Engineer: The target is a bacterial nucleotidyltransferase substrate-binding protein: MRKSEVVLKIQAFERALERLKEAVERAVDDLDKDGVIQRFEFTVELLWKTLKAVLEYHGVECYSPRNCIKEAFKANLIDDDEIIFDMLEDRNLSSHVYSKEMSEKIFERIKNVYLEYLERLDLRARL

The starting nanobody, numbered sequentially, is: DVQLVESGGGLVQPGGSLRLSCAASESIENIRALAWYRQGPGEQRELVAVITIKGTKFYADSVKGRFTISRDNAKNMVYLLMSNLRPEDTAVYYCNRLREEPWGQGTQVTVSS

Structure prediction before any mutation:
Amino acid sequence: MRKSEVVLKIQAFERALERLKEAVERAVDDLDKDGVIQRFEFTVELLWKTLKAVLEYHGVECYSPRNCIKEAFKANLIDDDEIIFDMLEDRNLSSHVYSKEMSEKIFERIKNVYLEYLERLDLRARL
Amino acid sequence: DVQLVESGGGLVQPGGSLRLSCAASESIENIRALAWYRQGPGEQRELVAVITIKGTKFYADSVKGRFTISRDNAKNMVYLLMSNLRPEDTAVYYCNRLREEPWGQGTQVTVSS
Repeated sequence: MRKSEVVLKIQAFERALERLKEAVERAVDDLDKDGVIQRFEFTVELLWKTLKAVLEYHGVECYSPRNCIKEAFKANLIDDDEIIFDMLEDRNLSSHVYSKEMSEKIFERIKNVYLEYLERLDLRARL
Repeated sequence: DVQLVESGGGLVQPGGSLRLSCAASESIENIRALAWYRQGPGEQRELVAVITIKGTKFYADSVKGRFTISRDNAKNMVYLLMSNLRPEDTAVYYCNRLREEPWGQGTQVTVSS
């Protein structure tokens, strides 16, 4: 994959992250929080696909979200793969949310953990 | 399955400090993320701090700069060092995995003059 194509994927991820941040800052009711969770799901999807593209640029292949995250950690693209695994689990859980309590807990983790983790990432540094 | 027992709570004056401890019944070295939560009078339980197996730390806005989470895998302990305590920090504090239930008994922290 060419460097310019990888940069476009990073930019798409960065735009999704900005939209997630805006939604978190503005959320007040349950409908707002549902919107945050939807933006989070999209942002997590873009994250692992962007990691895959960056890895491919360096000649490393990966085949699944969990495999790509492990390879990204080994390549020092990310400092802590455990938080991303937690994000994947919450992304999967969010498509099967059965209660307001569960939704609220996912929102709280996005607000207090995941957003800050995602903002710390510097995917351009290894291009 | 893993039991986590909180201790170290007490009565402190505003501006004071406390260190909470969380003792695990089993090894925590493979537990992905451990957290402190709190529940104030008449309030819902809220997330306070998180520490991952890699040592990465996260804090709720209300406690940033005042609280520090740490873990000691050799002793199977999680700690919460609380500084510059305020009356609003009065709560029962709970230790747990980031995404797990049920809850232990917690430890009471009361900040009052």

Analyst: All structures and binding changes here are computed predictions, not experimental observations.

Engineer: What do F58K, L98N and R99E do together?

Analyst: Predicted affinity decreases sharply, and no reliable pose emerges. Binder Phe58 loses the ring that rests on target Ile83, Val113 and Tyr117, while Glu99 replaces an arginine paired with target Glu89 and Asp90. Lost packing and charge repulsion may both contribute.

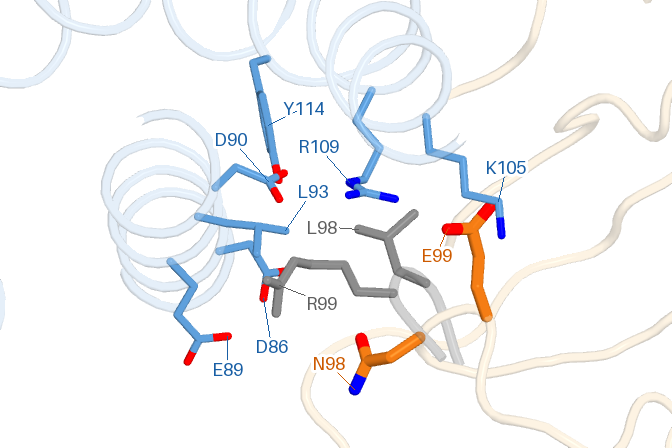
R99E and L98N overlaid on the earlier pose near target Glu89, Asp90 and Arg109, with old side chains gray, new ones orange and target residues blue. Each close-up shows one of several predicted models, with close polar atoms joined by dashes; the text follows the consensus of the predictions, so the two can differ.

Engineer: What about T52S in CDR2?

Analyst: It outperforms the start in silico and becomes the template. Serine keeps threonine's packing on target Ile83 but drops its hydrogen bond to Asp80, so the contacts don't explain the gain.

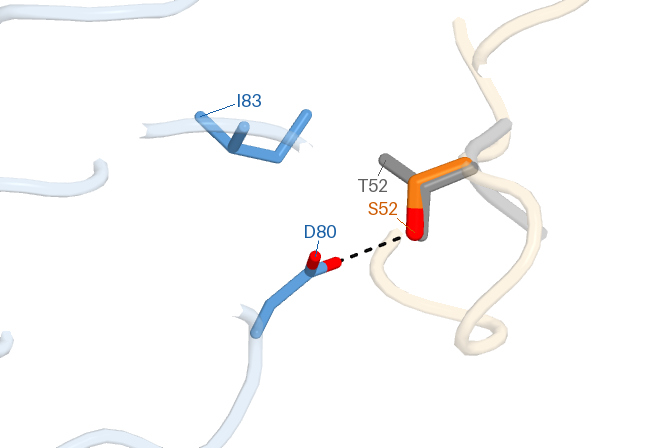
T52S beside target Asp80 and Ile83.

Engineer: And E100R in CDR3?

Analyst: Predicted affinity is far lower. Neither side chain touches the target consistently, leaving the cause unclear.

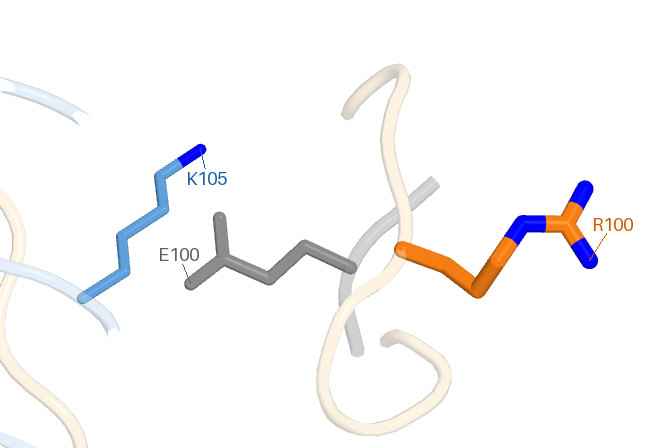
E100R with target Lys105.

Engineer: How do R32K, S52T and R99G fare?

Analyst: They underperform badly in silico. Binder Lys32 still forms salt bridges but lacks arginine's packing on target Glu82 and Asp86, and Gly99 gives up the salt bridge to Asp90. Thr52 regains the hydrogen bond to target Asp80, apparently without compensating.

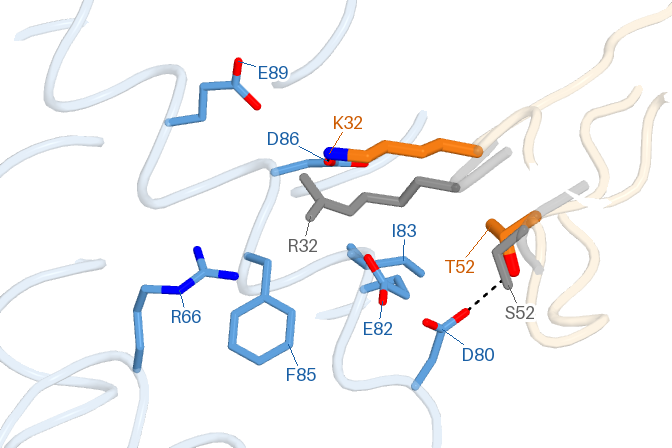
R32K and S52T near target Asp80, Glu82, Asp86 and Glu89.

Engineer: Next, L98E with E100Y?

Analyst: Predicted affinity decreases steeply, with no dependable pose. The template's Leu98 lies against target Arg109, and its Glu100 has no stable partner. Position 98 may need nonpolar packing more than an opposite charge, but the mutations aren't separated.

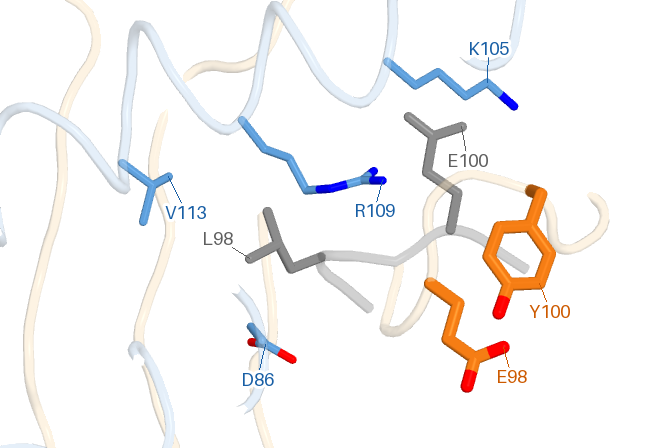
L98E and E100Y overlaid on the earlier pose near target Arg109 and Val113.

Engineer: What happens with T56Y alone?

Analyst: Predicted affinity is much lower. Binder Thr56 only grazes target Arg120, whereas tyrosine hydrogen-bonds to Asp79 and packs against Asp79, Asp80 and Tyr117. The added contacts don't explain the drop, though burying acidic groups could be costly.

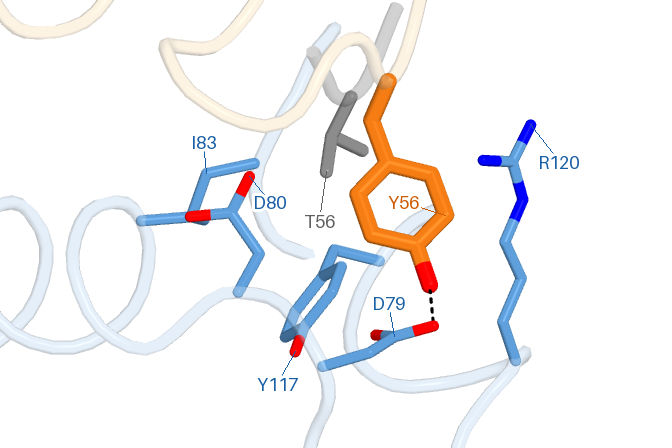
T56Y among target Asp79, Asp80, Tyr117 and Arg120.

Engineer: And T56H, L98Y and R99E?

Analyst: This candidate underperforms heavily in silico and has no trustworthy pose. Rings replace the binder's Thr56 and Leu98, and glutamate again displaces the arginine paired with target Asp90. Repulsion is plausible, though crowding could also matter.

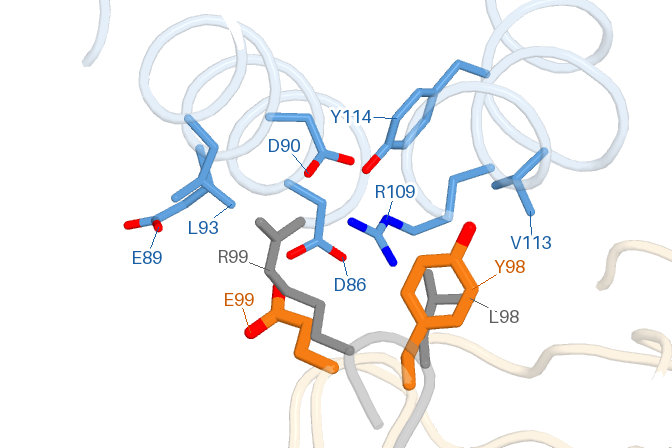
R99E and L98Y overlaid on the earlier pose near target Asp86, Asp90 and Arg109.

Engineer: What comes of A33L with K54R?

Analyst: Predicted affinity increases, making this the template. In CDR1, Leu33 packs against target Asp86, which alanine hardly reaches. In CDR2, Arg54 keeps lysine's contact with target Asp80, adds packing on Phe73 and Glu82, and forms salt bridges with Asp81 and Glu82. Its broad charged tip seems suited to this acidic patch, though either mutation could supply the gain.

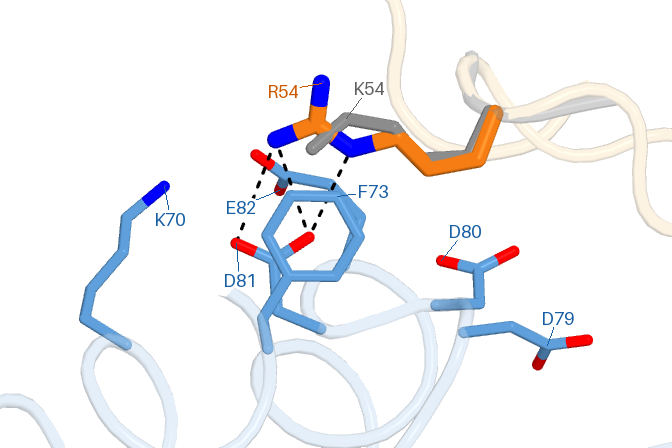
K54R with target Phe73, Asp80, Asp81 and Glu82.

Engineer: How about I53S and R99D?

Analyst: Predicted affinity is about the same, so the template stays. Binder Ser53 loses most of isoleucine's contact with target Glu82. Asp99 gives up arginine's salt bridges to target Asp86, Glu89 and Asp90 and merely brushes Lys105. The contacts don't show why this costs so little.

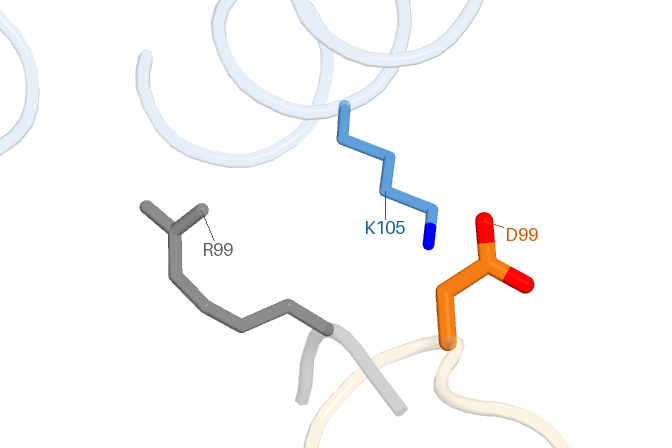
R99D near target Lys105, with the old binder overlaid on the new pose.

Engineer: And R99D, E100R and E101G together?

Analyst: They outperform the template in silico and are carried forward. Binder Arg100 takes over from Arg99, forming salt bridges with target Asp86, Glu89 and Asp90 and hydrogen bonds with Tyr114 and the Asp86 backbone. Binder Asp99 packs on target Lys105, although Gly101 loses a salt bridge there, and the backbones of binder residues 98 and 99 bond to target Arg109. Since E100R alone is unfavorable, its value seems to depend on its neighbors, perhaps because the acidic cluster accommodates just one arginine.

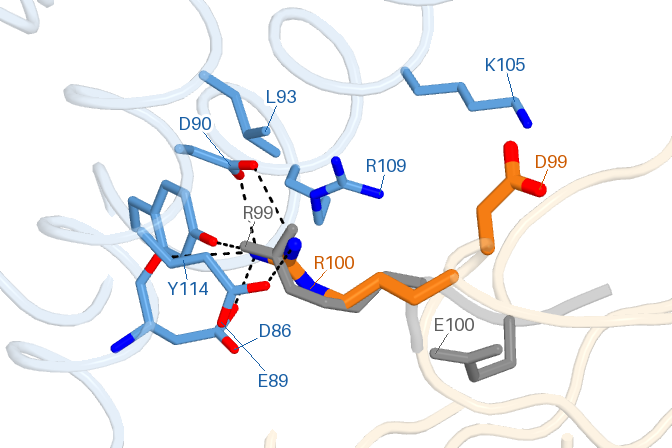
R99D and E100R near target Asp86, Glu89, Asp90, Lys105 and Arg109.

Engineer: What do R54T and F58Y give?

Analyst: A large decrease in predicted affinity. Binder Thr54 hydrogen-bonds to target Asp80 but loses Phe73 and the salt bridges to Asp81 and Glu82. Binder Tyr58 no longer packs on target Tyr117 or Arg120. Either loss could be responsible.

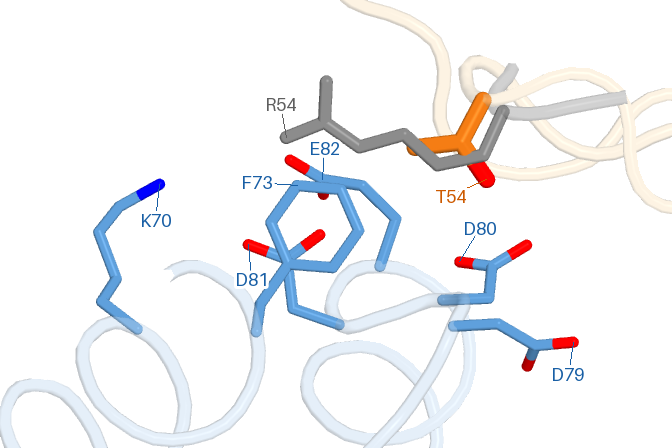
R54T with target Phe73, Asp80, Asp81 and Glu82.

Engineer: Then T56V, F58A and D99R?

Analyst: Predicted affinity is far lower, and the pose is uncertain. Valine lacks the hydroxyl that binder Thr56 now offers target Asp80, and alanine removes the ring covering target Ile83, Val113 and Tyr117. Restoring binder Arg99 also puts two arginines side by side, possibly in competition.

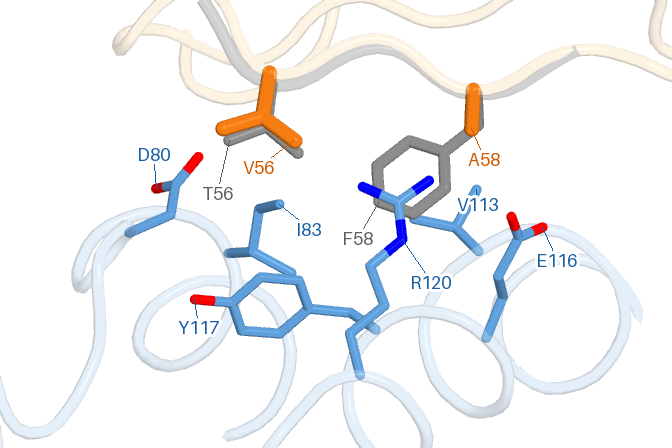
F58A and T56V overlaid on the earlier pose near target Asp80, Ile83, Val113 and Tyr117.

Engineer: What about I53S with K57T?

Analyst: The candidate roughly matches the template in silico and isn't kept. Binder Ser53 again largely lets go of target Glu82. Binder residue 57 bonds to target Arg120 through its backbone, which threonine provides just as lysine does.

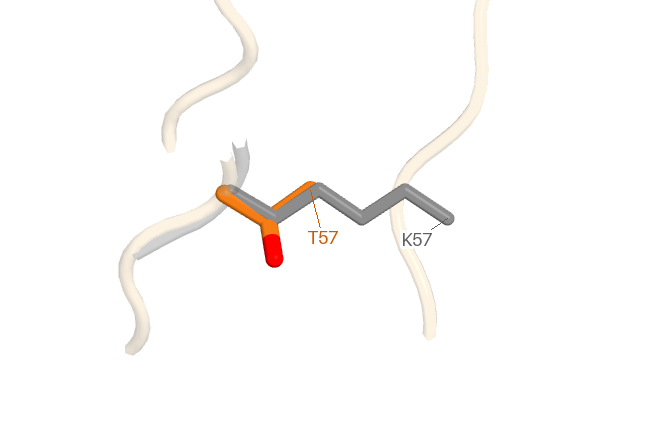
K57T, with no target residue near enough to draw.

Engineer: And R32W in CDR1?

Analyst: Predicted affinity decreases greatly. Tryptophan still touches target Glu82 but loses arginine's salt bridges to Glu82 and Glu89 and its packing on Phe85 and Asp86. A neutral ring seems a poor substitute here, even though it removes a like charge near target Arg66.

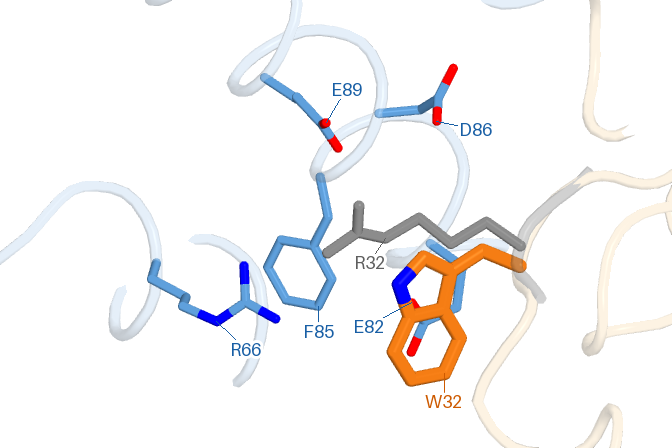
R32W among target Arg66, Glu82, Phe85, Asp86 and Glu89.

Engineer: How does R100H compare?

Analyst: It underperforms in silico. Shorter and mostly uncharged, histidine keeps none of arginine's bonds to target Asp86, Glu89, Asp90 and Tyr114. New salt bridges, including binder Asp99 to target Arg109, may soften the loss.

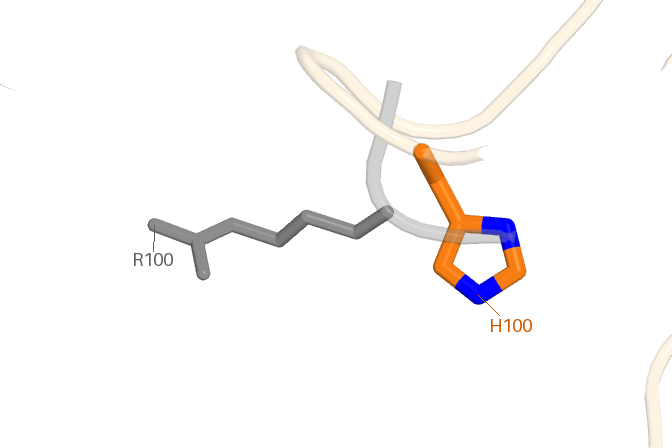
R100H, with the old binder overlaid on the new pose and no target residue close enough to draw.

Engineer: What of L33T, S52H and L98H?

Analyst: Predicted affinity is much lower. Binder Thr33 trades packing on target Asp86 for a hydrogen bond, His52 loses the bond serine now makes to target Asp80, and His98 keeps leucine's contacts. Binder Arg100 also loses its salt bridge to target Glu89, so the larger or more polar residues may disturb the wider fit.

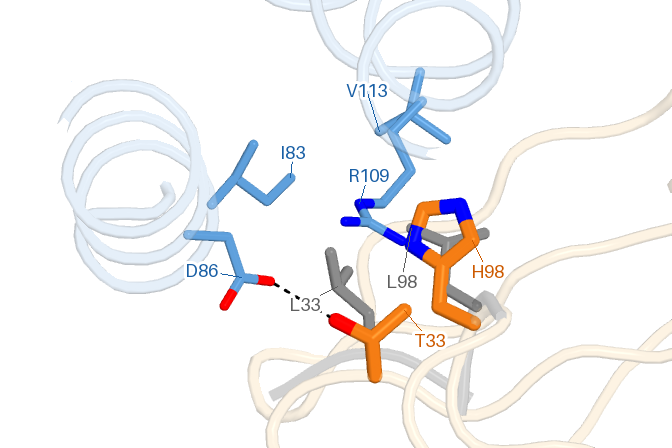
L98H and L33T near target Asp86, Arg109 and Val113.

Engineer: And T56Y, K57W and F58Y?

Analyst: Predicted affinity decreases. Binder Tyr56 hydrogen-bonds to target Arg120 instead of Asp80, and Trp57 loses the backbone bond to Arg120. Binder Tyr58 leaves target Ile83, Val113 and Tyr117, touching only Asn112 and Glu116. Three bulky neighbors may pull this stretch off the hydrophobic patch.

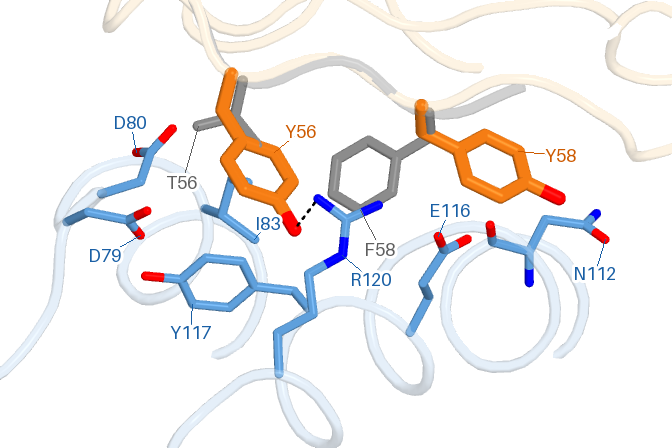
T56Y and F58Y near target Asp80, Ile83, Glu116, Tyr117 and Arg120.

Engineer: Which design comes out best overall?

Analyst: The one carrying A33L, T52S, K54R, R99D, E100R and E101G, with a confidently modelled interface and far higher predicted affinity than the start: DVQLVESGGGLVQPGGSLRLSCAASESIENIRLLAWYRQGPGEQRELVAVISIRGTKFYADSVKGRFTISRDNAKNMVYLLMSNLRPEDTAVYYCNRLDRGPWGQGTQVTVSS

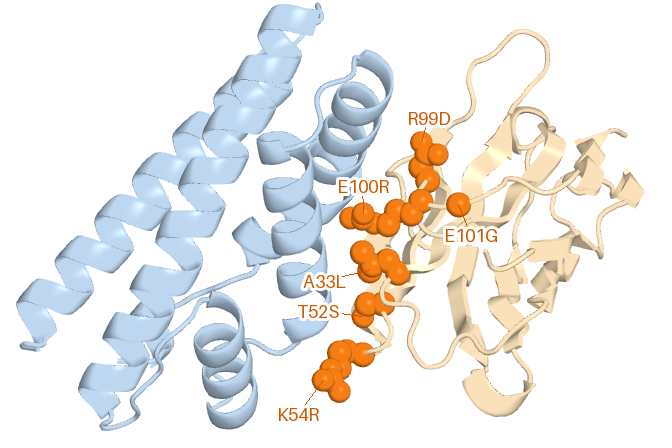
The final complex, with the target pale blue, the binder pale orange and side chains that differ from the start as orange spheres.

Engineer: What does this target want from a binder?

Analyst: The predictions favor arginines facing its acidic surface: binder Arg32 at target Glu82 and Glu89, Arg54 at Asp81 and Glu82, and Arg100 at Asp86, Glu89 and Asp90. Arg100 is favored in combination with binder Asp99 and Gly101.

They also favor nonpolar packing, with binder Phe58 over target Ile83, Val113 and Tyr117, Leu98 against Arg109 and Val113, and Leu33 against Asp86, though these were only changed in groups. Small hydroxyl side chains, binder Ser52 and Thr56, suit the space beside target Asp80, while binder positions 53 and 57 appear tolerant of serine and threonine.

In the binder, the predictions argue against rings at 32, 56 or 100, arginines at both 99 and 100, and combinations that replace Phe58 or Leu98.